Student: How can an antibody cover a site where greasy helical surfaces adjoin a loop carrying both positive and negative charges? The target is an MbcA/ParS/Xre antitoxin family protein from Oligoflexus.

Target sequence: MPNITAPSINQKERDRILTQAVLKAAGILALSQNDLSQIIGESEATMSRTFQGARTIRERSKEGELAVMLIRAFRSLDAIVGGKEQAIRHWFHTSNRHMGEMVPAELVKSVEGLSHVCAYLDAMRGKI

Starting antibody Fv: VH: QVQLQQSGPELVRPGASVKISCKASGYTFSRSGMNWVKQRPGQGLEWIGWIRLFFGKTKYNEKFKGKATLTVDKSSSTAFMQLSSLTSEDSAVYFCATHYFGIADYWGQGTTVTVSS VL: DIVMTQAAFSNPVTLGTSASISCRSSKSLVGPFNINFLYWYLQRPGQSPQLLIYRASNRFSGVPDRFSGSGSGTDFALRISRVEAEDVGVYYCGQDLETPDTFGTGTKLELK

The predicted pose of the binder on its target:
Amino acid sequence: MPNITAPSINQKERDRILTQAVLKAAGILALSQNDLSQIIGESEATMSRTFQGARTIRERSKEGELAVMLIRAFRSLDAIVGGKEQAIRHWFHTSNRHMGEMVPAELVKSVEGLSHVCAYLDAMRGKI
Amino acid sequence: QVQLQQSGPELVRPGASVKISCKASGYTFSRSGMNWVKQRPGQGLEWIGWIRLFFGKTKYNEKFKGKATLTVDKSSSTAFMQLSSLTSEDSAVYFCATHYFGIADYWGQGTTVTVSS
Amino acid sequence: DIVMTQAAFSNPVTLGTSASISCRSSKSLVGPFNINFLYWYLQRPGQSPQLLIYRASNRFSGVPDRFSGSGSGTDFALRISRVEAEDVGVYYCGQDLETPDTFGTGTKLELK
């Protein structure tokens, strides 16, 4: 029998929830399938299956860790601009001097860039 | 705690070059950067530029392009500024200051450069 | 370049009273996220500058609460309540919204 104590989320459900969250974040951030595949280190074919619902992202994997980081960046940005999706997209796709004159959407395509964007947004949210 | 220790005073002749060091401790230097600032005697502060290792980028105030060259040695957590073709106008105190997402929060003690014939 | 304007001297103040130092920029310092990219520094005699206020109104770690920053856009002020002898020095405003970073010419705080 399944666990009869307090309800718990099994690993498959955690993976499903993670996948839904990152796809929603990618949509609001205006990231394509190809963009997301580069961010979390998947082939385009694998990412296509993920967008189609034929696959979930495993929470306990390198791609899962990168997906969590992207979600964290999105949540920080969303909190800063008060849920205004147009402001989210504008900032994410516009170069600025604090990002080394680079575009955040391009920076997040490497682990180092994604980490930097997360740290910057945390700092702007007031976590200095 | 973040500390920036700069190299000692320099007395140099016109036309020469000088290289000032700024050693960082308590600071993740490879993930952020360093500002450099000039202060002539009795004058205010003048930003020279910054170097950010993560981006592989250096930005200069246009006034200092060709005068200043900024580099970093990651292994020693040391930033450098080289000043070339020195003139009396380069006699000043030079500061390094940390670069934390645009904030110059911690400053070195300053390095006096005196250009004299 | 964004020009930062400060008076060279504050009005002289008596110990324990308040002082106010003004800074004006030639261009709005409001940047991404409606943040004012304005900073206040104190340089005491013979010392390097130290950060007091970042982003117009936030006290840096270890800065006494008698220091406060206010203003937005192009007009900013640093207020020092209960001025102490150690507050004597030159106060600079600075901006990092646009390259090159620029500083005001400094305002010297003097005691009566």
């Amino acid at each position: 029998m399944p666990n009869i104590t307090a309800p718990s989320i099994n690993q498959k459900e955690r993976d499903r929830i993670l996948t839904q969250a990152v796809l929603k974040a990618a949509g609001i951030l205006a990231l394509s399938q190809n963009d997301l595949s580069q961010i979390i280190g998947e082939s385009e074919a694998t990412m296509s299956r993920t967008f189609q619902g034929a696959r979930t992202i495993r929470e306990r994997s390198k791609e899962g860790e990168l997906a969590v980081m992207l979600i964290r960046a999105f949540r920080s940005l969303d909190a800063i601009v008060g849920g205004k999706e147009q402001a989210i997209r504008h900032w994410f796709h516009t170069s600025n001097r604090h990002m080394g004159e680079m575009v955040p959407a391009e920076l997040v395509k490497s682990v180092e860039g994604l980490s930097h964007v997360c740290a910057y947004l945390d700092a702007m949210r007031g976590k200095i | 705690q973040v500390q920036l220790q700069q190299s000692g005073p320099e007395l140099v002749r016109p036309g020469a070059s000088v290289k000032i060091s700024c050693k960082a401790s308590g600071y993740t230097f490879s993930r952020s950067g360093m500002n450099w600032v000039k202060q002539r005697p009795g004058q205010g502060l003048e930003w020279i530029g910054w170097i950010r290792l993560f981006f592989g980028k250096t930005k200069y105030n246009e006034k200092f392009k060709g005068k200043a060259t900024l580099t970093v040695d990651k292994s020693s957590s040391t930033a450098f500024m080289q000043l070339s073709s020195l003139t009396s106008e380069d006699s000043a105190v030079y500061f390094c200051a940390t670069h934390y997402f645009g904030i110059a929060d911690y400053w070195g003690q300053g390095t006096t450069v005196t250009v004299s014939s | 370049d964004i020009v930062m304007t400060q008076a060279a001297f504050s009005n002289p103040v008596t110990l324990g009273t308040s002082a106010s130092i003004s800074c004006r920029s030639s261009k709005s310092l409001v940047g991404p996220f409606n943040i004012n990219f304005l900073y206040w520094y104190l340089q005491r005699p013979g010392q390097s500058p130290q950060l007091l206020i970042y982003r117009a109104s936030n006290r840096f770690s270890g800065v006494p609460d008698r220091f406060s920053g206010s203003g937005s856009g192009t007009d900013f002020a640093l207020r020092i309540s209960r001025v102490e002898a150690e507050d004597v020095g030159v106060y600079y405003c600075g901006q990092d919204l646009e390259t090159p970073d620029t500083f005001g010419t400094g305002t010297k705080l003097e005691l009566k």

Tutor: It has to match both shape and polarity. Every structure and outcome here is computed rather than measured. Numbering runs sequentially along each chain, not by an antibody scheme. Antibody residues are marked heavy or light; all others are the target's.

Student: What does light F33W do?

Tutor: This candidate is predicted to bind far more weakly. Light Phe33, in CDR-L1, nestles among the target's Leu77, Ile80, Val81, Trp91, Leu121 and Met124. With tryptophan, no reliable binding arrangement emerges, so crowding by the larger ring is only an inference.

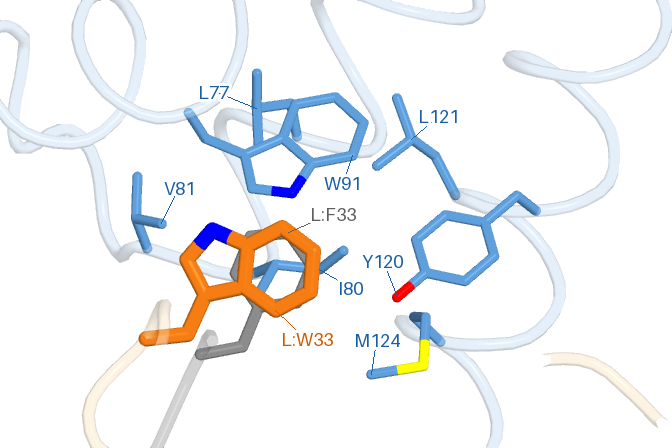
Light F33W beside target residues including Ile80, Trp91 and Met124, with the old side chain gray, the new one orange and the target blue. These views use one predicted model apiece and draw its polar contacts as dashes; the discussion ignores those that don't recur across predictions.

Student: What about heavy G102R with light F37Y?

Tutor: The pair is predicted to be tolerated, without gain. In CDR-H3, heavy Arg102 rests against His98, which glycine only grazes, but also nears the positive Arg97, so repulsion may offset packing. In CDR-L1, light residue 37 meets His98 with either ring. Only improvements are kept, so the parent sequence stands.

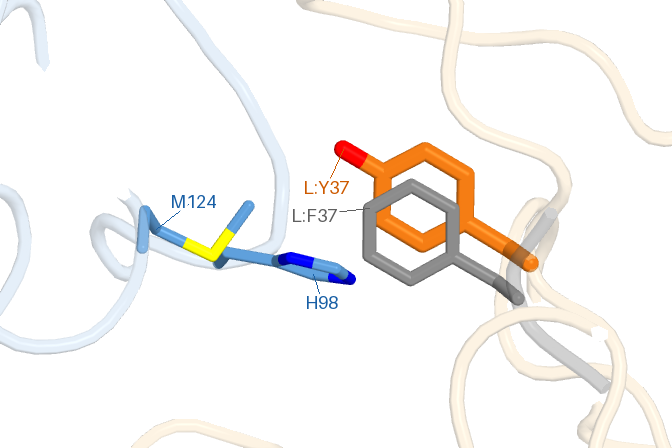
Light F37Y with target His98 and Met124.

Student: And heavy F101Y?

Tutor: It scores about level with the parent sequence. Heavy Phe101, in CDR-H3, lies across His116, Ala119, Tyr120 and Ala123. Tyrosine keeps Tyr120 and hydrogen-bonds to His116, but the alanine contacts go, as do some made by CDR-H2. That looks like an even trade.

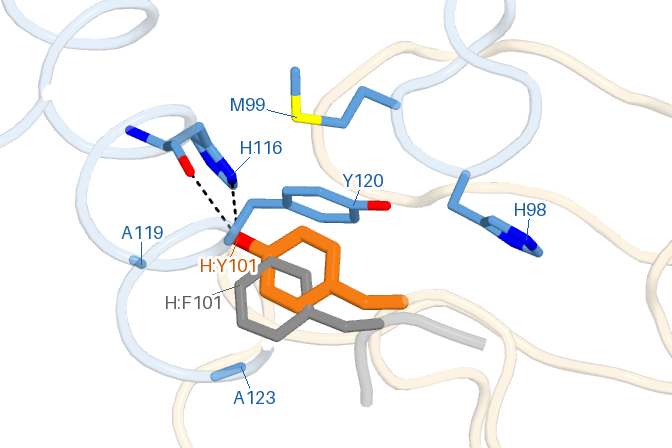
Heavy F101Y with target His116, Ala119, Tyr120 and Ala123.

Student: How do light F33W and F37Y fare together?

Tutor: They come out far behind in the prediction. The original phenylalanines meet the hydrophobic cluster and His98 respectively, whereas this candidate cannot be placed with confidence. Light F33W is the likely cause, since it does similar damage alone.

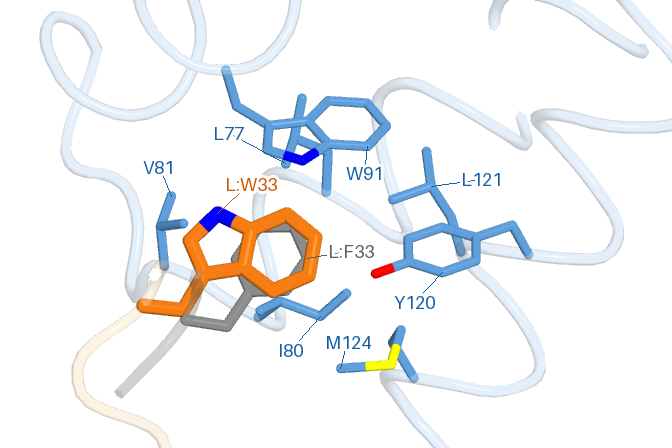
Light F33W with target Leu77, Ile80, Val81, Trp91, Leu121 and Met124.

Student: What happens with heavy R52W?

Tutor: It is predicted to bind more tightly and becomes the parent sequence. In CDR-H2, heavy Arg52 hydrogen-bonds to the backbone of His98; tryptophan instead leans on His116. Heavy Trp50 gains contact with Gly100, while heavy Lys57 loses its hydrogen bond there. A broad aromatic face seems worth more here than those polar links.

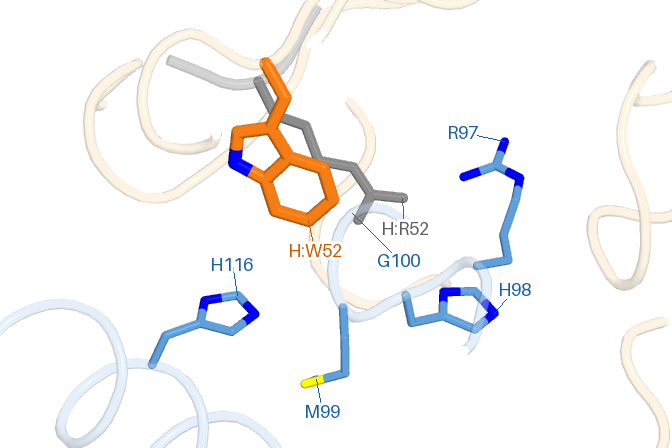
Heavy R52W with target His98, Met99, Gly100 and His116.

Student: And light F37W with light D96I?

Tutor: This candidate scores above the parent sequence, and both mutations carry forward. Light Trp37 keeps the His98 contact with a larger ring. In CDR-L3, light Asp96 by now only brushes Arg97 and His98, whereas isoleucine presses against His98 and hydrogen-bonds to it through its own backbone. Elsewhere, heavy Lys57 regains its bond and heavy Trp52 leaves His116. Better enclosure of His98 may explain the gain, but neither mutation can be credited alone.

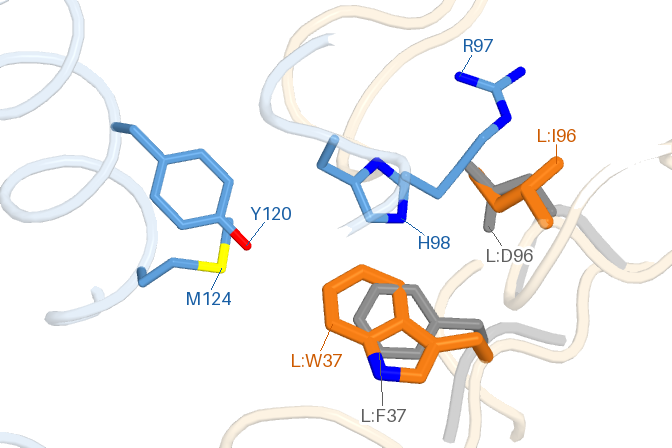
Light D96I and F37W with target Arg97, His98, Tyr120 and Met124.

Student: What does light T99I change?

Tutor: It is predicted to be harmless but no better, and is dropped. Light Thr99, in CDR-L3, hydrogen-bonds to Glu101. Isoleucine has no hydroxyl and simply rests against that residue, while other contacts shift both ways, apparently balancing out.

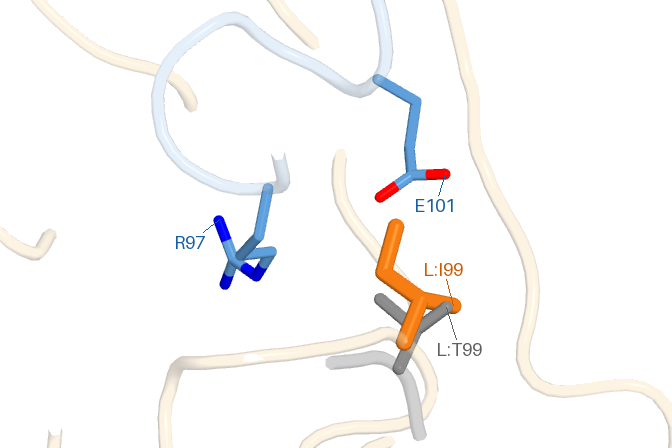
Light T99I with target Arg97 and Glu101.

Student: How about light P32F?

Tutor: The mutation is predicted to be advantageous and joins the parent sequence. Light Pro32, in CDR-L1, hardly reaches Trp91 and Asn96. Phenylalanine settles against both, plus His90 and Thr94, probably covering surface that proline leaves open. Among other shifts, heavy Trp52 returns to His116.

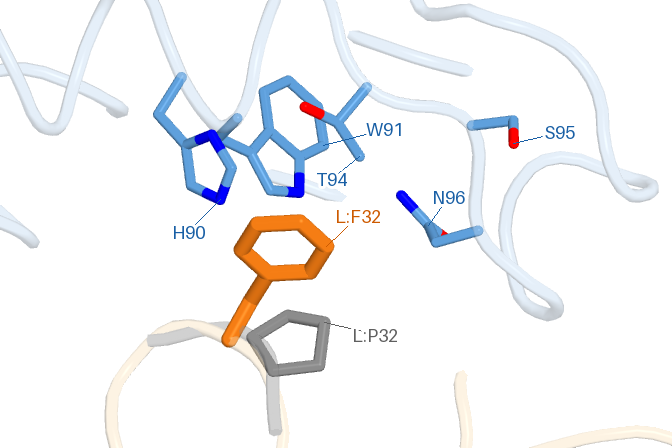
Light P32F with target His90, Trp91, Thr94 and Asn96.

Student: And light Y54I?

Tutor: It comes out about even and is not kept. In this parent sequence, neither side chain at this framework position holds a lasting target contact. Heavy Ile103 and light Arg55 pick up Lys127, while light Phe33 loses Met124.

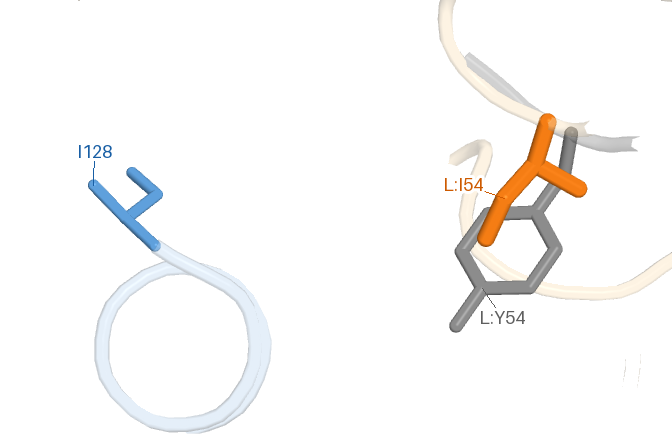
Light Y54I with target Ile128.

Student: What follows from heavy R31Q?

Tutor: Predicted binding is about unchanged, so arginine stays. Heavy Arg31, in CDR-H1, hydrogen-bonds to the side chain and backbone of Ser115; glutamine merely skims Ser115, His116 and Ala119. Those bonds may add little, perhaps because water competes for them.

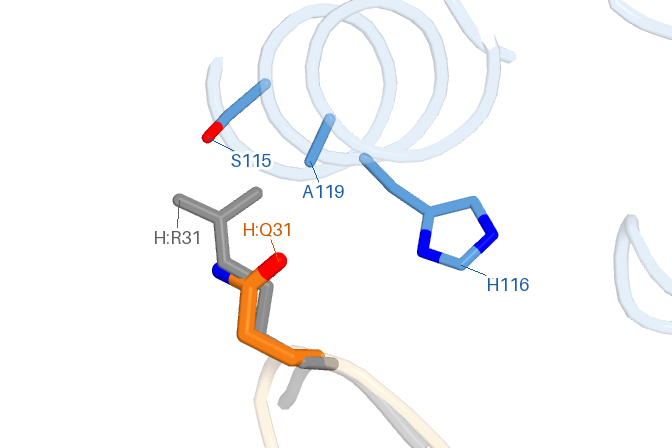
Heavy R31Q with target Ser115, His116 and Ala119.

Student: What about light F33M?

Tutor: It is predicted to be highly damaging and is discarded. Of the cluster around phenylalanine, methionine retains only Ile80 and Met124. Light Phe32 shifts onto Leu77 and Ile80, abandoning His90 and Thr94. Taken with the tryptophan result, this suggests that the pocket needs phenylalanine's size and shape as well as its hydrophobicity.

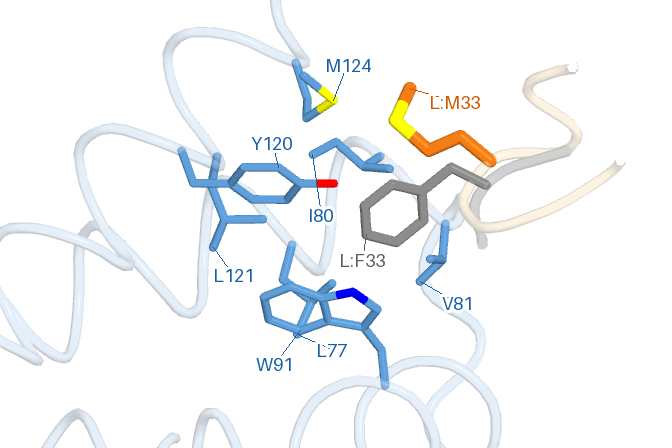
Light F33M with target Leu77, Ile80, Val81, Trp91, Leu121 and Met124.

Student: And heavy H99E?

Tutor: It scores roughly the same as the parent sequence, which stands. Heavy His99, in CDR-H3, scarcely meets Arg97; glutamate forms a salt bridge with it, while heavy Phe55 loses His116. Light Asp101 already pairs with Arg97, so another acid may barely repay the cost of shedding its water.

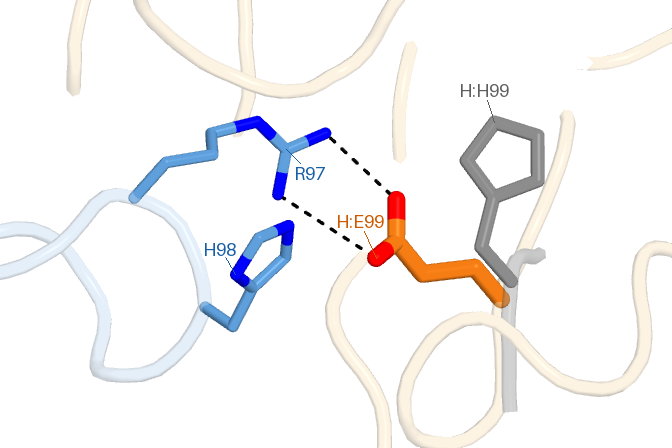
Heavy H99E with target Arg97 and His98.

Student: How does heavy S30T fare?

Tutor: It is predicted to be neutral and is left out. In CDR-H1, serine only grazes His116 and threonine makes no consistent contact, so the added methyl seems to have nothing to meet.

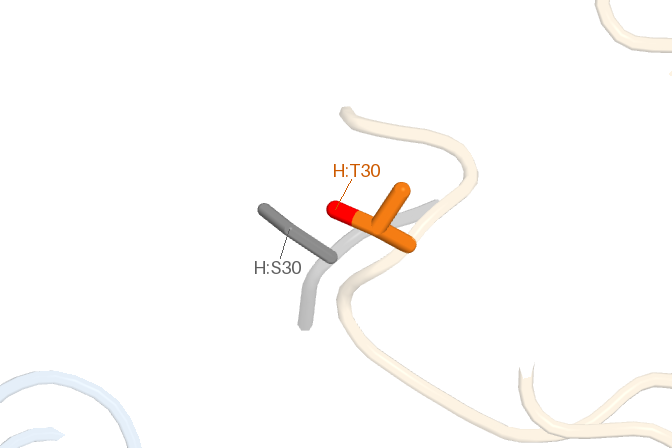
Heavy S30T, with no target residue near enough to draw.

Student: And heavy I103V?

Tutor: The candidate comes out level in the prediction, so isoleucine remains. Heavy Ile103, in CDR-H3, contacts Ile128; the shorter valine just brushes Ala123 and Met124. Heavy Tyr100 takes up Ile128, possibly compensating.

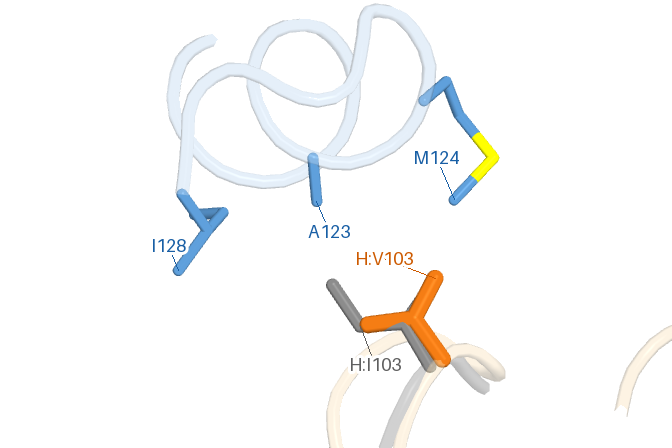
Heavy I103V with target Ala123, Met124 and Ile128.

Student: Which design is best overall?

Tutor: The one carrying heavy R52W and light P32F, F37W and D96I. It scores far above the start, with moderate confidence in its predicted interface.

Final sequence: VH: QVQLQQSGPELVRPGASVKISCKASGYTFSRSGMNWVKQRPGQGLEWIGWIWLFFGKTKYNEKFKGKATLTVDKSSSTAFMQLSSLTSEDSAVYFCATHYFGIADYWGQGTTVTVSS VL: DIVMTQAAFSNPVTLGTSASISCRSSKSLVGFFNINWLYWYLQRPGQSPQLLIYRASNRFSGVPDRFSGSGSGTDFALRISRVEAEDVGVYYCGQILETPDTFGTGTKLELK

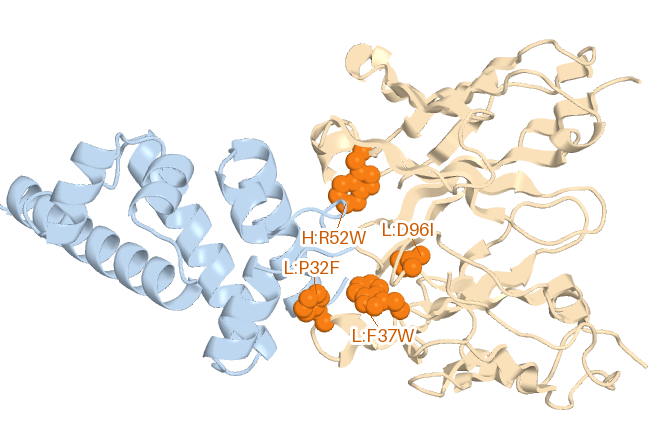
The final complex, with the target pale blue, the antibody pale orange and the mutated side chains as orange spheres.

Student: So what does this target want from a binder?

Tutor: The predictions favor well-fitted aromatic packing: phenylalanine at light 33 in the hydrophobic pocket, another at light 32 beside Trp91, and tryptophan at heavy 52 against Met99, Gly100 and His116. They also favor light Trp37 and Ile96 together around His98. Heavy Phe54, Phe55 and Phe101 extend the packing, while salt bridges join light Asp101 to target Arg97 and heavy Lys59 to target Glu101, though their individual worth is not established. Extra polar contacts and small changes at the rim bring no clear predicted gain. Above all, avoid replacing light Phe33 with bulkier tryptophan or flexible methionine.